# A minibinder on the surface of a NUDIX hydrolase

The surface covered by this 73-residue minibinder was a patch of strands, bordered by helices and loops, on a NUDIX hydrolase from an Alphaproteobacteria bacterium. None of the binders was made or assayed, so all structures and binding effects here are predictions.

Target sequence: MTTSIAIHTAASSGLSIKDYADRIGMLLFAESHKGLFIFTEHVEQVDANEEKRRWKLPQGMLDKPSDKPGHDARSLMRTRFNMDAQEFGIWEVRMTPLQDSLPETQIERKRFRNTLTTWVSAHYYGRIDSWVTFPRRCKWVHVDDILNECQAFKVANYAEVLKLLDERRSTLSTTN

Starting binder: MEEVKRKIRELAEKFGVKVDVEALPGKRLRVILPESFAGLSDEEKVKMRAGIENLAYDNGVMVELLDEAEAAQ

Backbone model:
């Protein structure tokens, strides 16, 4: 019965889920007398057992892998948080994008299985005690708390992203 | 490298600040913020620091911003 094979395949593939979504991500850090703080965004929907892990690093969708990471990072912060590019200086771009696999509970909703994120680090020079973003809820999280406050499936990749700060963290350590 | 140093000095002059810019190995620059930098408003300090770092990034150069005390170490 050849007809059922063709119809079945075409109907299923019409709602296909992408293998990869290309993204830009920002590790935005600020220095204070209490150490390094990382800018985070509230996650609106989390798994039921992750209520206390509701924070993520800023990220945005791209049509293709980033070929101008500094531009894409500035655009992300402007469009998503109304943050002026004059308030931060771009520090560096991770050599390779990081892959992250979505949990099964999110794939149906998001319509992709994996992300490839180009990570940019930047130094925020504005005041972190007066920052307010509407409509998105944000906060500054101490660098030592990031891996405890982010979604569980992101921990491994965020640990890799935080390595962009290793030289800066070492410098701060020697000045205490 | 010399053109980036000139651009950084020009940026700082727009804020009335004369910075020292030193080239380091590996496409790196050290920018020394003088005492007059401390006299800028908070907004001016933010814009100047961010502006210098962004200018360096856009030209493929790493930059380290230090005050005079930090530079003396």
């Amino acid at each position: 019965m050849t007809t059922s094979i063709a119809i079945h395949t075409a109907a299923s593939s019409g709602l296909s889920i992408k293998d990869y979504a290309d993204r830009i991500g920002m590790l935005l850090f600020a220095e204070s007398h209490k150490g390094l703080f990382i800018f985070t965004e509230h996650v609106e929907q989390v798994d039921a057992n992750e209520e206390k892990r509701r924070w993520k690093l800023p990220q945005g969708m791209l049509d293709k892998p980033s070929d101008k990471p500094g531009h894409d990072a500035r655009s992300l912060m402007r469009t998503r948080f109304n943050m002026d590019a004059q308030e931060f200086g771009i520090w560096e771009v991770r050599m390779t994008p990081l892959q992250d696999s979505l949990p099964e509970t999110q794939i149906e909703r998001k319509r992709f299985r994996n992300t490839l994120t180009t990570w940019v680090s930047a130094h925020y020079y504005g005041r972190i005690d007066s920052w307010v973003t509407f409509p998105r809820r944000c906060k500054w999280v101490h660098v030592d708390d990031i891996l405890n406050e982010c979604q569980a499936f992101k921990v491994a990749n965020y640990a890799e992203v935080l390595k962009l700060l290793d030289e800066r963290r070492s410098t701060l350590s020697t000045t205490n | 490298m010399e053109e980036v140093k000139r651009k950084i000095r020009e940026l700082a002059e727009k804020f009335g600040v004369k910075v020292d810019v030193e080239a380091l190995p590996g496409k790196r620059l050290r920018v020394i913020l003088p005492e007059s930098f401390a006299g800028l408003s908070d907004e001016e300090k933010v814009k100047m620091r961010a502006g210098i770092e962004n200018l360096a990034y856009d030209n493929g150069v790493m930059v380290e911003l230090l005050d005079e005390a930090e530079a003396a170490q």

The binder's third helix lay across the target's Glu87 to Val93 and Tyr125, with one end near the target's Gly70 and Arg74. Each design below carried one or two swaps in the binder and was compared with the incumbent, the best design up to that point.

## The third helix and the strand beside it

Val46Tyr/Leu65Met was predicted to bind far worse than the starting binder. Val46, in the third helix, had rested against the target's Glu87 and Tyr125, which Leu65 in the third strand also grazed. The variant had no reliable pose to inspect. A tyrosine ring may have been too bulky for the valine's place, but the two swaps could not be judged separately.

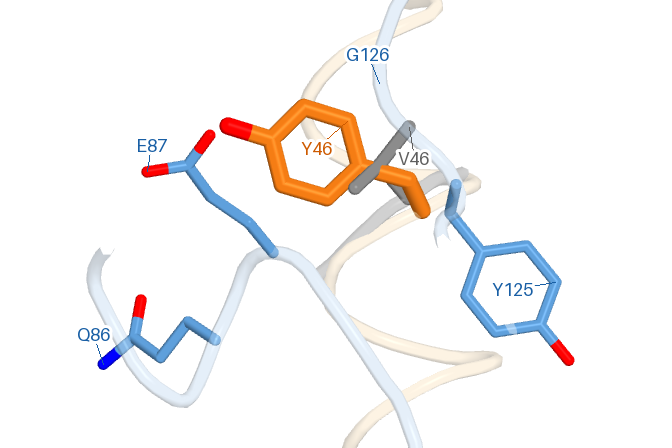
Val46Tyr beside the target's Glu87 and Tyr125, with the old side chain gray, the new one orange and target residues blue. Each close-up shows one of several predicted models, with close polar atoms joined by dashes; a bond that most other predictions lack is treated as absent in the text.

Tyr57Phe/Glu64Tyr came out ahead in the prediction and became the incumbent. In the helix, Phe57 gave up the tyrosine's hydrogen bond to the backbone of the target's Gly70, but still lay against that residue, Ile90 and Val93, and now reached Glu92. On the third strand, Glu64 had lacked a steady partner, whereas Tyr64 met the target's Trp91, Arg168 and Thr171. Both rings plausibly suited these partly nonpolar surfaces, though neither could be credited alone.

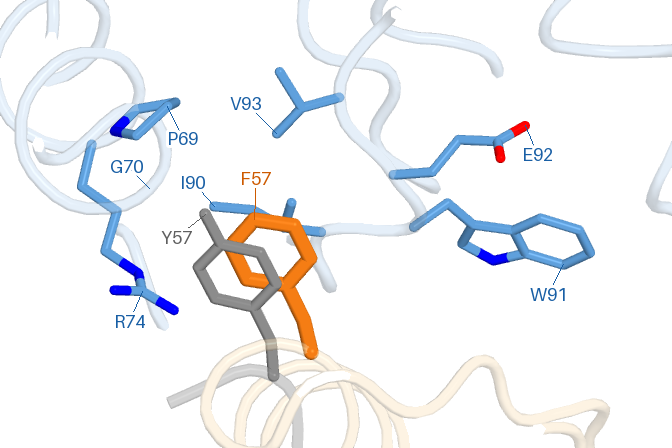
Tyr57Phe among the target's Gly70, Ile90, Glu92 and Val93.

Glu70Ala, in the binder's fourth helix, gave a predicted gain and was carried forward. Neither side chain touched the target steadily. The binder's Ala50 picked up a contact with the target's Tyr125, but the contacts offered no direct explanation.

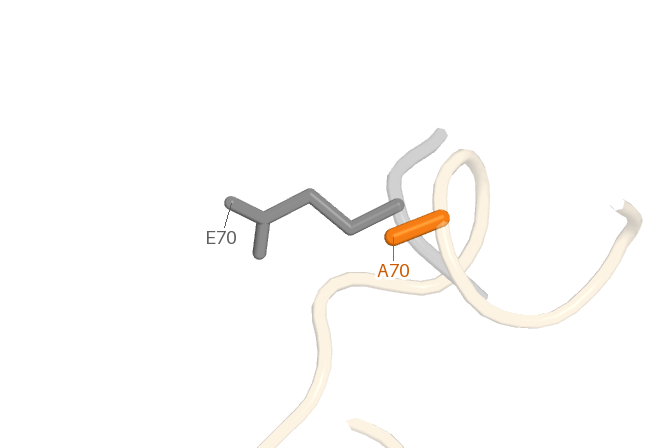
Glu70Ala, with no target residue near enough to be drawn.

With Ala50Gly, the design fell far behind in the prediction. Ala50, in the third helix, had sat against the target's Phe88 and Tyr125, and the glycine variant could not be placed with confidence. Glycine removes the methyl group and makes a helix more flexible, and either effect could have mattered.

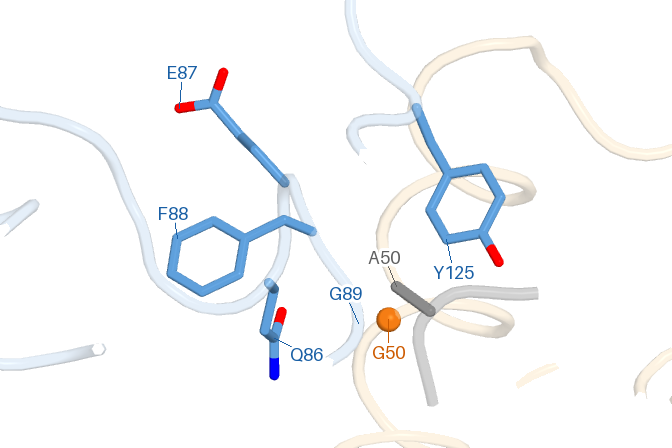
Ala50Gly next to the target's Phe88 and Tyr125.

Glu53Asn/Val63Tyr was strongly disfavored by the calculation. Glu53, midway along the helix, had hydrogen-bonded to the target's Trp91 and Tyr125. The shorter Asn53 kept the Tyr125 bond but exchanged Trp91 for the backbone of Ile90. In the strand, Tyr63 bonded to the target's Tyr125 and lost the backbone bond that Val63 had made to Arg168. The binder's Met62 and Tyr64 also left that arginine, suggesting that the new bonds did not make up for a displaced strand.

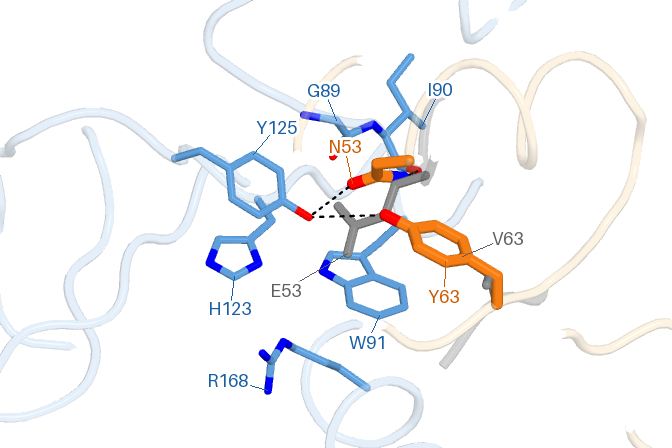
Glu53Asn/Val63Tyr with the target's Ile90, Trp91, Tyr125 and Arg168.

## The charged edges of the interface

Asp58Asn produced a large predicted loss. At the end of the third helix, Asp58 had formed a salt bridge with the target's Arg74, and the variant yielded no dependable pose. Asparagine is nearly the same size but neutral, so the charge probably mattered.

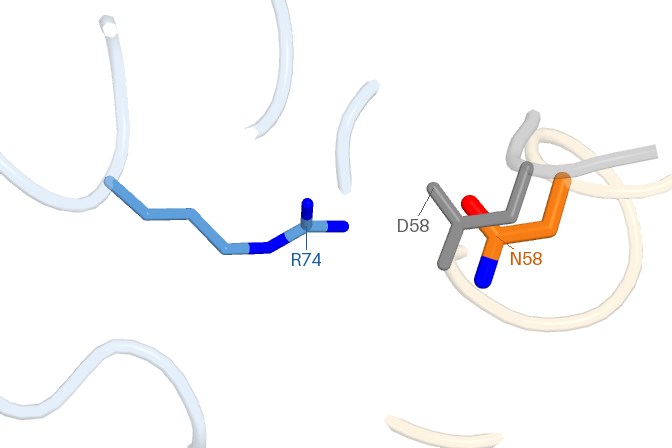
Asp58Asn facing the target's Arg74.

Asp58Glu also scored far below the incumbent in the prediction. The salt bridge to the target's Arg74 survived, but the binder's Glu53 lost its bond to the target's Trp91, and Phe57 slipped off the target's Gly70 and Glu92. New contacts along the third strand did not compensate. The extra methylene may have shifted the helix, implying that this site needed the right length as well as the right charge.

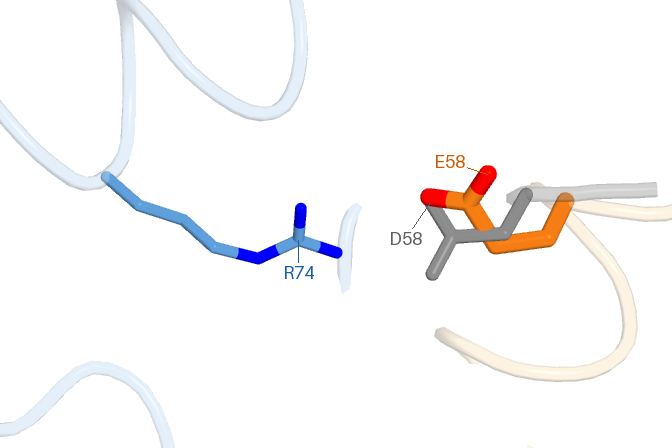
Asp58Glu opposite the target's Arg74.

The calculation favored Arg28Lys, which joined the incumbent. From the binder's second strand, both residues formed a salt bridge with the target's Glu167, and with lysine present the binder's Met62 additionally touched the target's Glu92. The slimmer cation may have let the strands settle closer.

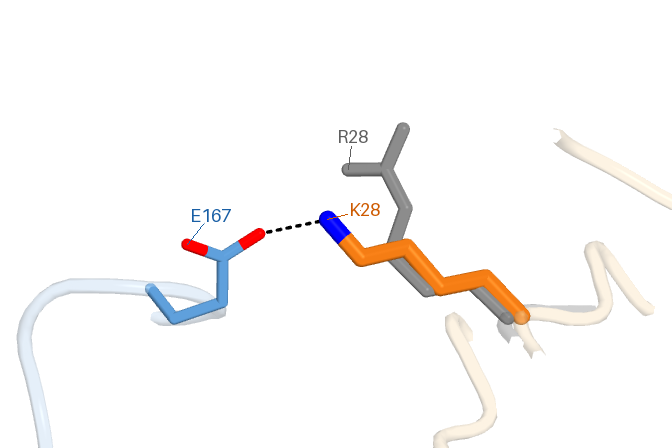
Arg28Lys alongside the target's Glu167.

## The helix face over the target's strands

Glu53Lys/Leu65Gln was predicted to bind much worse. Lys53 hydrogen-bonded to the target's His123 and Tyr125 but not to Trp91, whose ring NH needs an acceptor that a lysine side chain cannot supply. Gln65 lost the leucine's light touch on the target's Tyr125 and Thr171, and the binder's Met62 left the target's Glu167 and Arg168. Either swap could have been responsible.

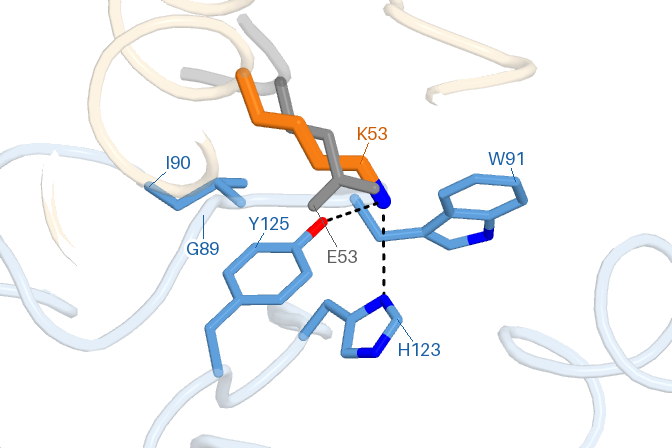
Glu53Lys near the target's Trp91, His123 and Tyr125.

For Lys47Glu, the predicted loss was large. Both side chains merely brushed the target's Gln86 from the third helix, yet the binder's Glu53 lost its bond to the target's Trp91, and Met62 moved from the target's Glu167 and Arg168 to Trp91. The local contact explained little, although a new negative charge near the target's Glu87 may have been repelled.

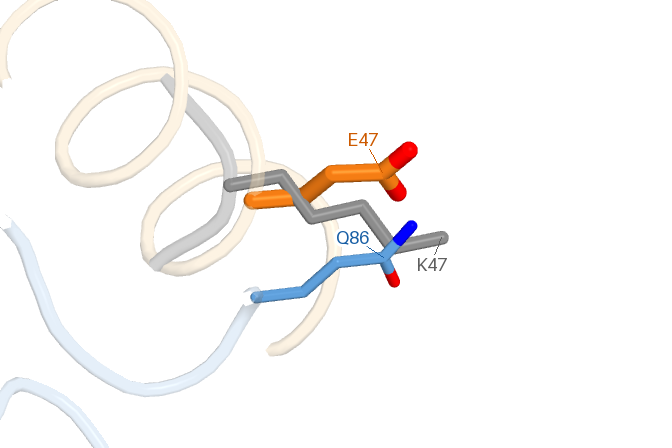
Lys47Glu by the target's Gln86.

Glu53Val came out behind in the prediction. Valine still covered the target's Gly89 and Tyr125 but could hydrogen-bond to neither Trp91 nor Tyr125. All three replacements at this position lost the Trp91 bond, which suggested that glutamate's reach and accepting oxygens were useful.

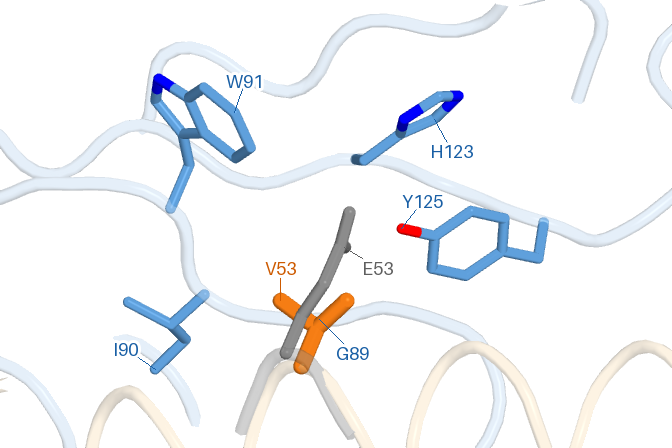
Glu53Val beside the target's Gly89, Trp91 and Tyr125.

Ala50Ser was heavily disfavored by the calculation. Serine kept the contacts with the target's Phe88 and Tyr125 and added a hydrogen bond to the backbone of Gln86. However, the binder's Val46, Met62 and Leu66 each lost a contact. Together with the glycine result, this pointed to a snug site for a small, nonpolar, helix-favoring residue.

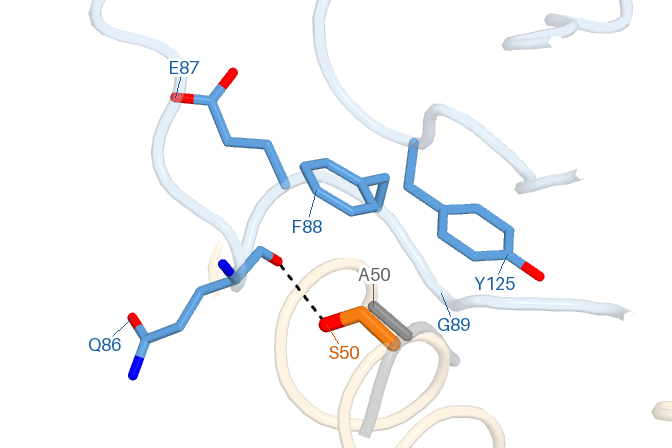
Ala50Ser with the target's Gln86, Phe88 and Tyr125.

## The third strand

Leu65Ile was predicted to bind worse. Both residues only skimmed the target's Tyr125 and Thr171, so the contacts did not account for the difference. Branching nearer the backbone may have altered packing within the binder.

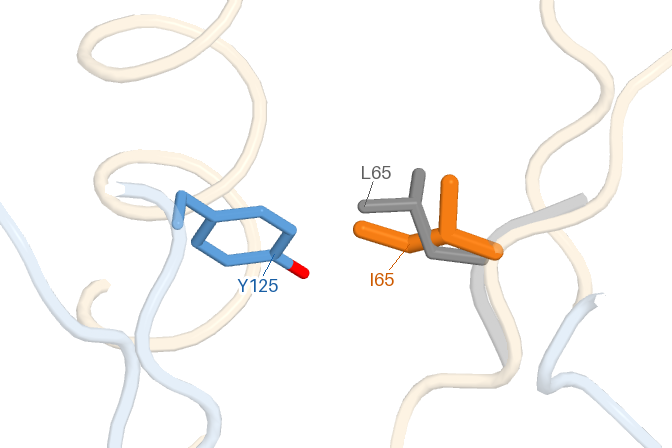
Leu65Ile near the target's Tyr125.

Val63Ile left predicted binding about level, and the incumbent stayed. The hydrogen bond to the target's Arg168 persisted. Because it came from the binder's backbone, a similar branched side chain could presumably support it equally well.

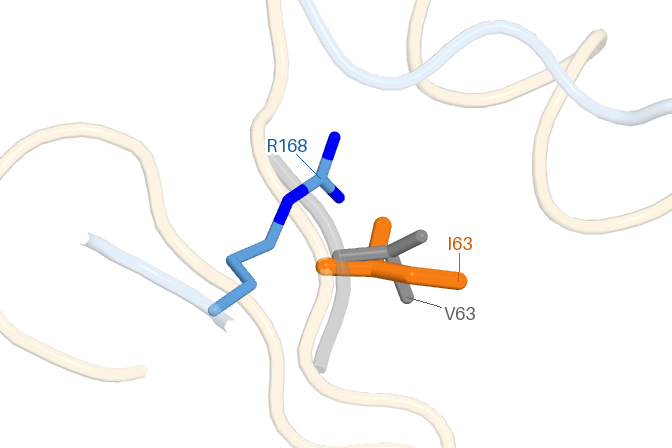
Val63Ile next to the target's Arg168.

Asp58Pro/Tyr64Pro fell far below the incumbent in the calculation, and no trustworthy pose emerged. The swaps removed the helix's salt bridge to the target's Arg74 and a strand tyrosine that by then hydrogen-bonded to the target's Glu167 and lay against Arg168 and Thr171. Proline also lacks a backbone NH and could have distorted either element.

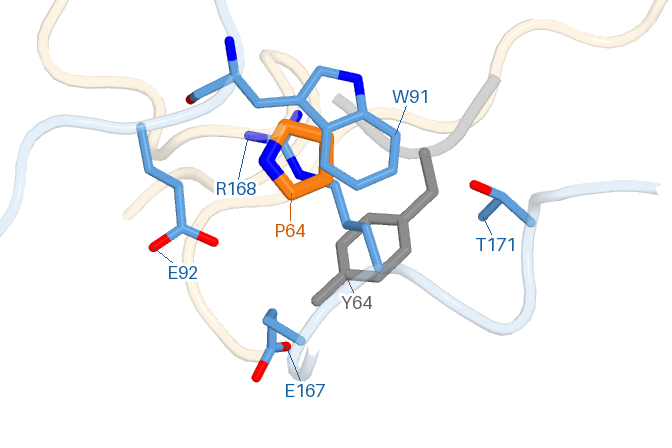
Tyr64Pro, laid onto the earlier design's pose, with the target's Glu167, Arg168 and Thr171.

Met62Ser brought a predicted loss. Methionine had spanned the target's Glu92, Glu167 and Arg168, whereas serine scarcely reached Arg168, and the binder's Tyr64 and Leu66 lost some packing too. A long, flexible side chain probably fitted better along the nonpolar stems of those charged residues.

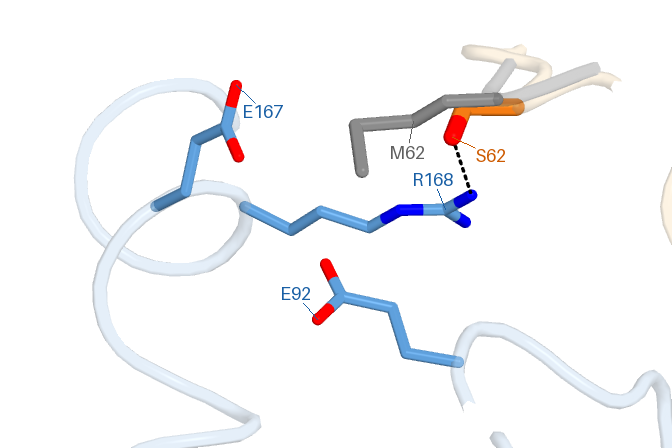
Met62Ser among the target's Glu92, Glu167 and Arg168.

## The whole interface

The best design combined Arg28Lys, Tyr57Phe, Glu64Tyr and Glu70Ala. It was predicted to bind far better than the starting binder, with a confidently modelled interface.

Final binder: MEEVKRKIRELAEKFGVKVDVEALPGKKLRVILPESFAGLSDEEKVKMRAGIENLAFDNGVMVYLLDEAAAAQ

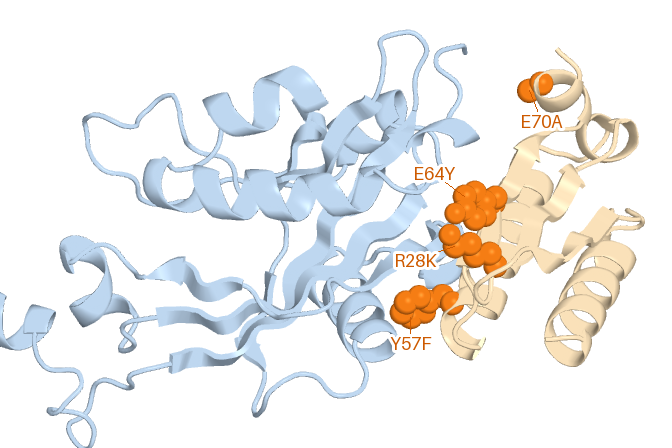
The final complex, with the target pale blue, the binder pale orange and side chains that differ from the start as orange spheres.

Along the binder's helix, the predictions favored Ala50 against the target's Phe88 and Tyr125, Glu53 accepting bonds from the target's Trp91 and Tyr125, and the short acid Asp58 at the target's Arg74. The binder's Val46 and Arg49 also leaned on that tyrosine, while Asn54 bonded to the target's backbone at Phe88 and Ile90, though these were never varied alone.

Around the target's Glu167 and Arg168, they favored the binder's Lys28 for the salt bridge, the long Met62, and valine or isoleucine at 63. Aromatic Phe57 and Tyr64 were favored as a pair, and away from the interface alanine was preferred to glutamate at the binder's position 70.

The calculations argued against glycine or serine at binder position 50, valine at 53, a neutral or longer residue at 58, glutamate at 47, serine at 62 and isoleucine at 65. Tyrosine at 46 or 63 and the prolines were disfavored only in combination. A new hydrogen bond was no guarantee of a predicted gain, especially when contacts elsewhere gave way.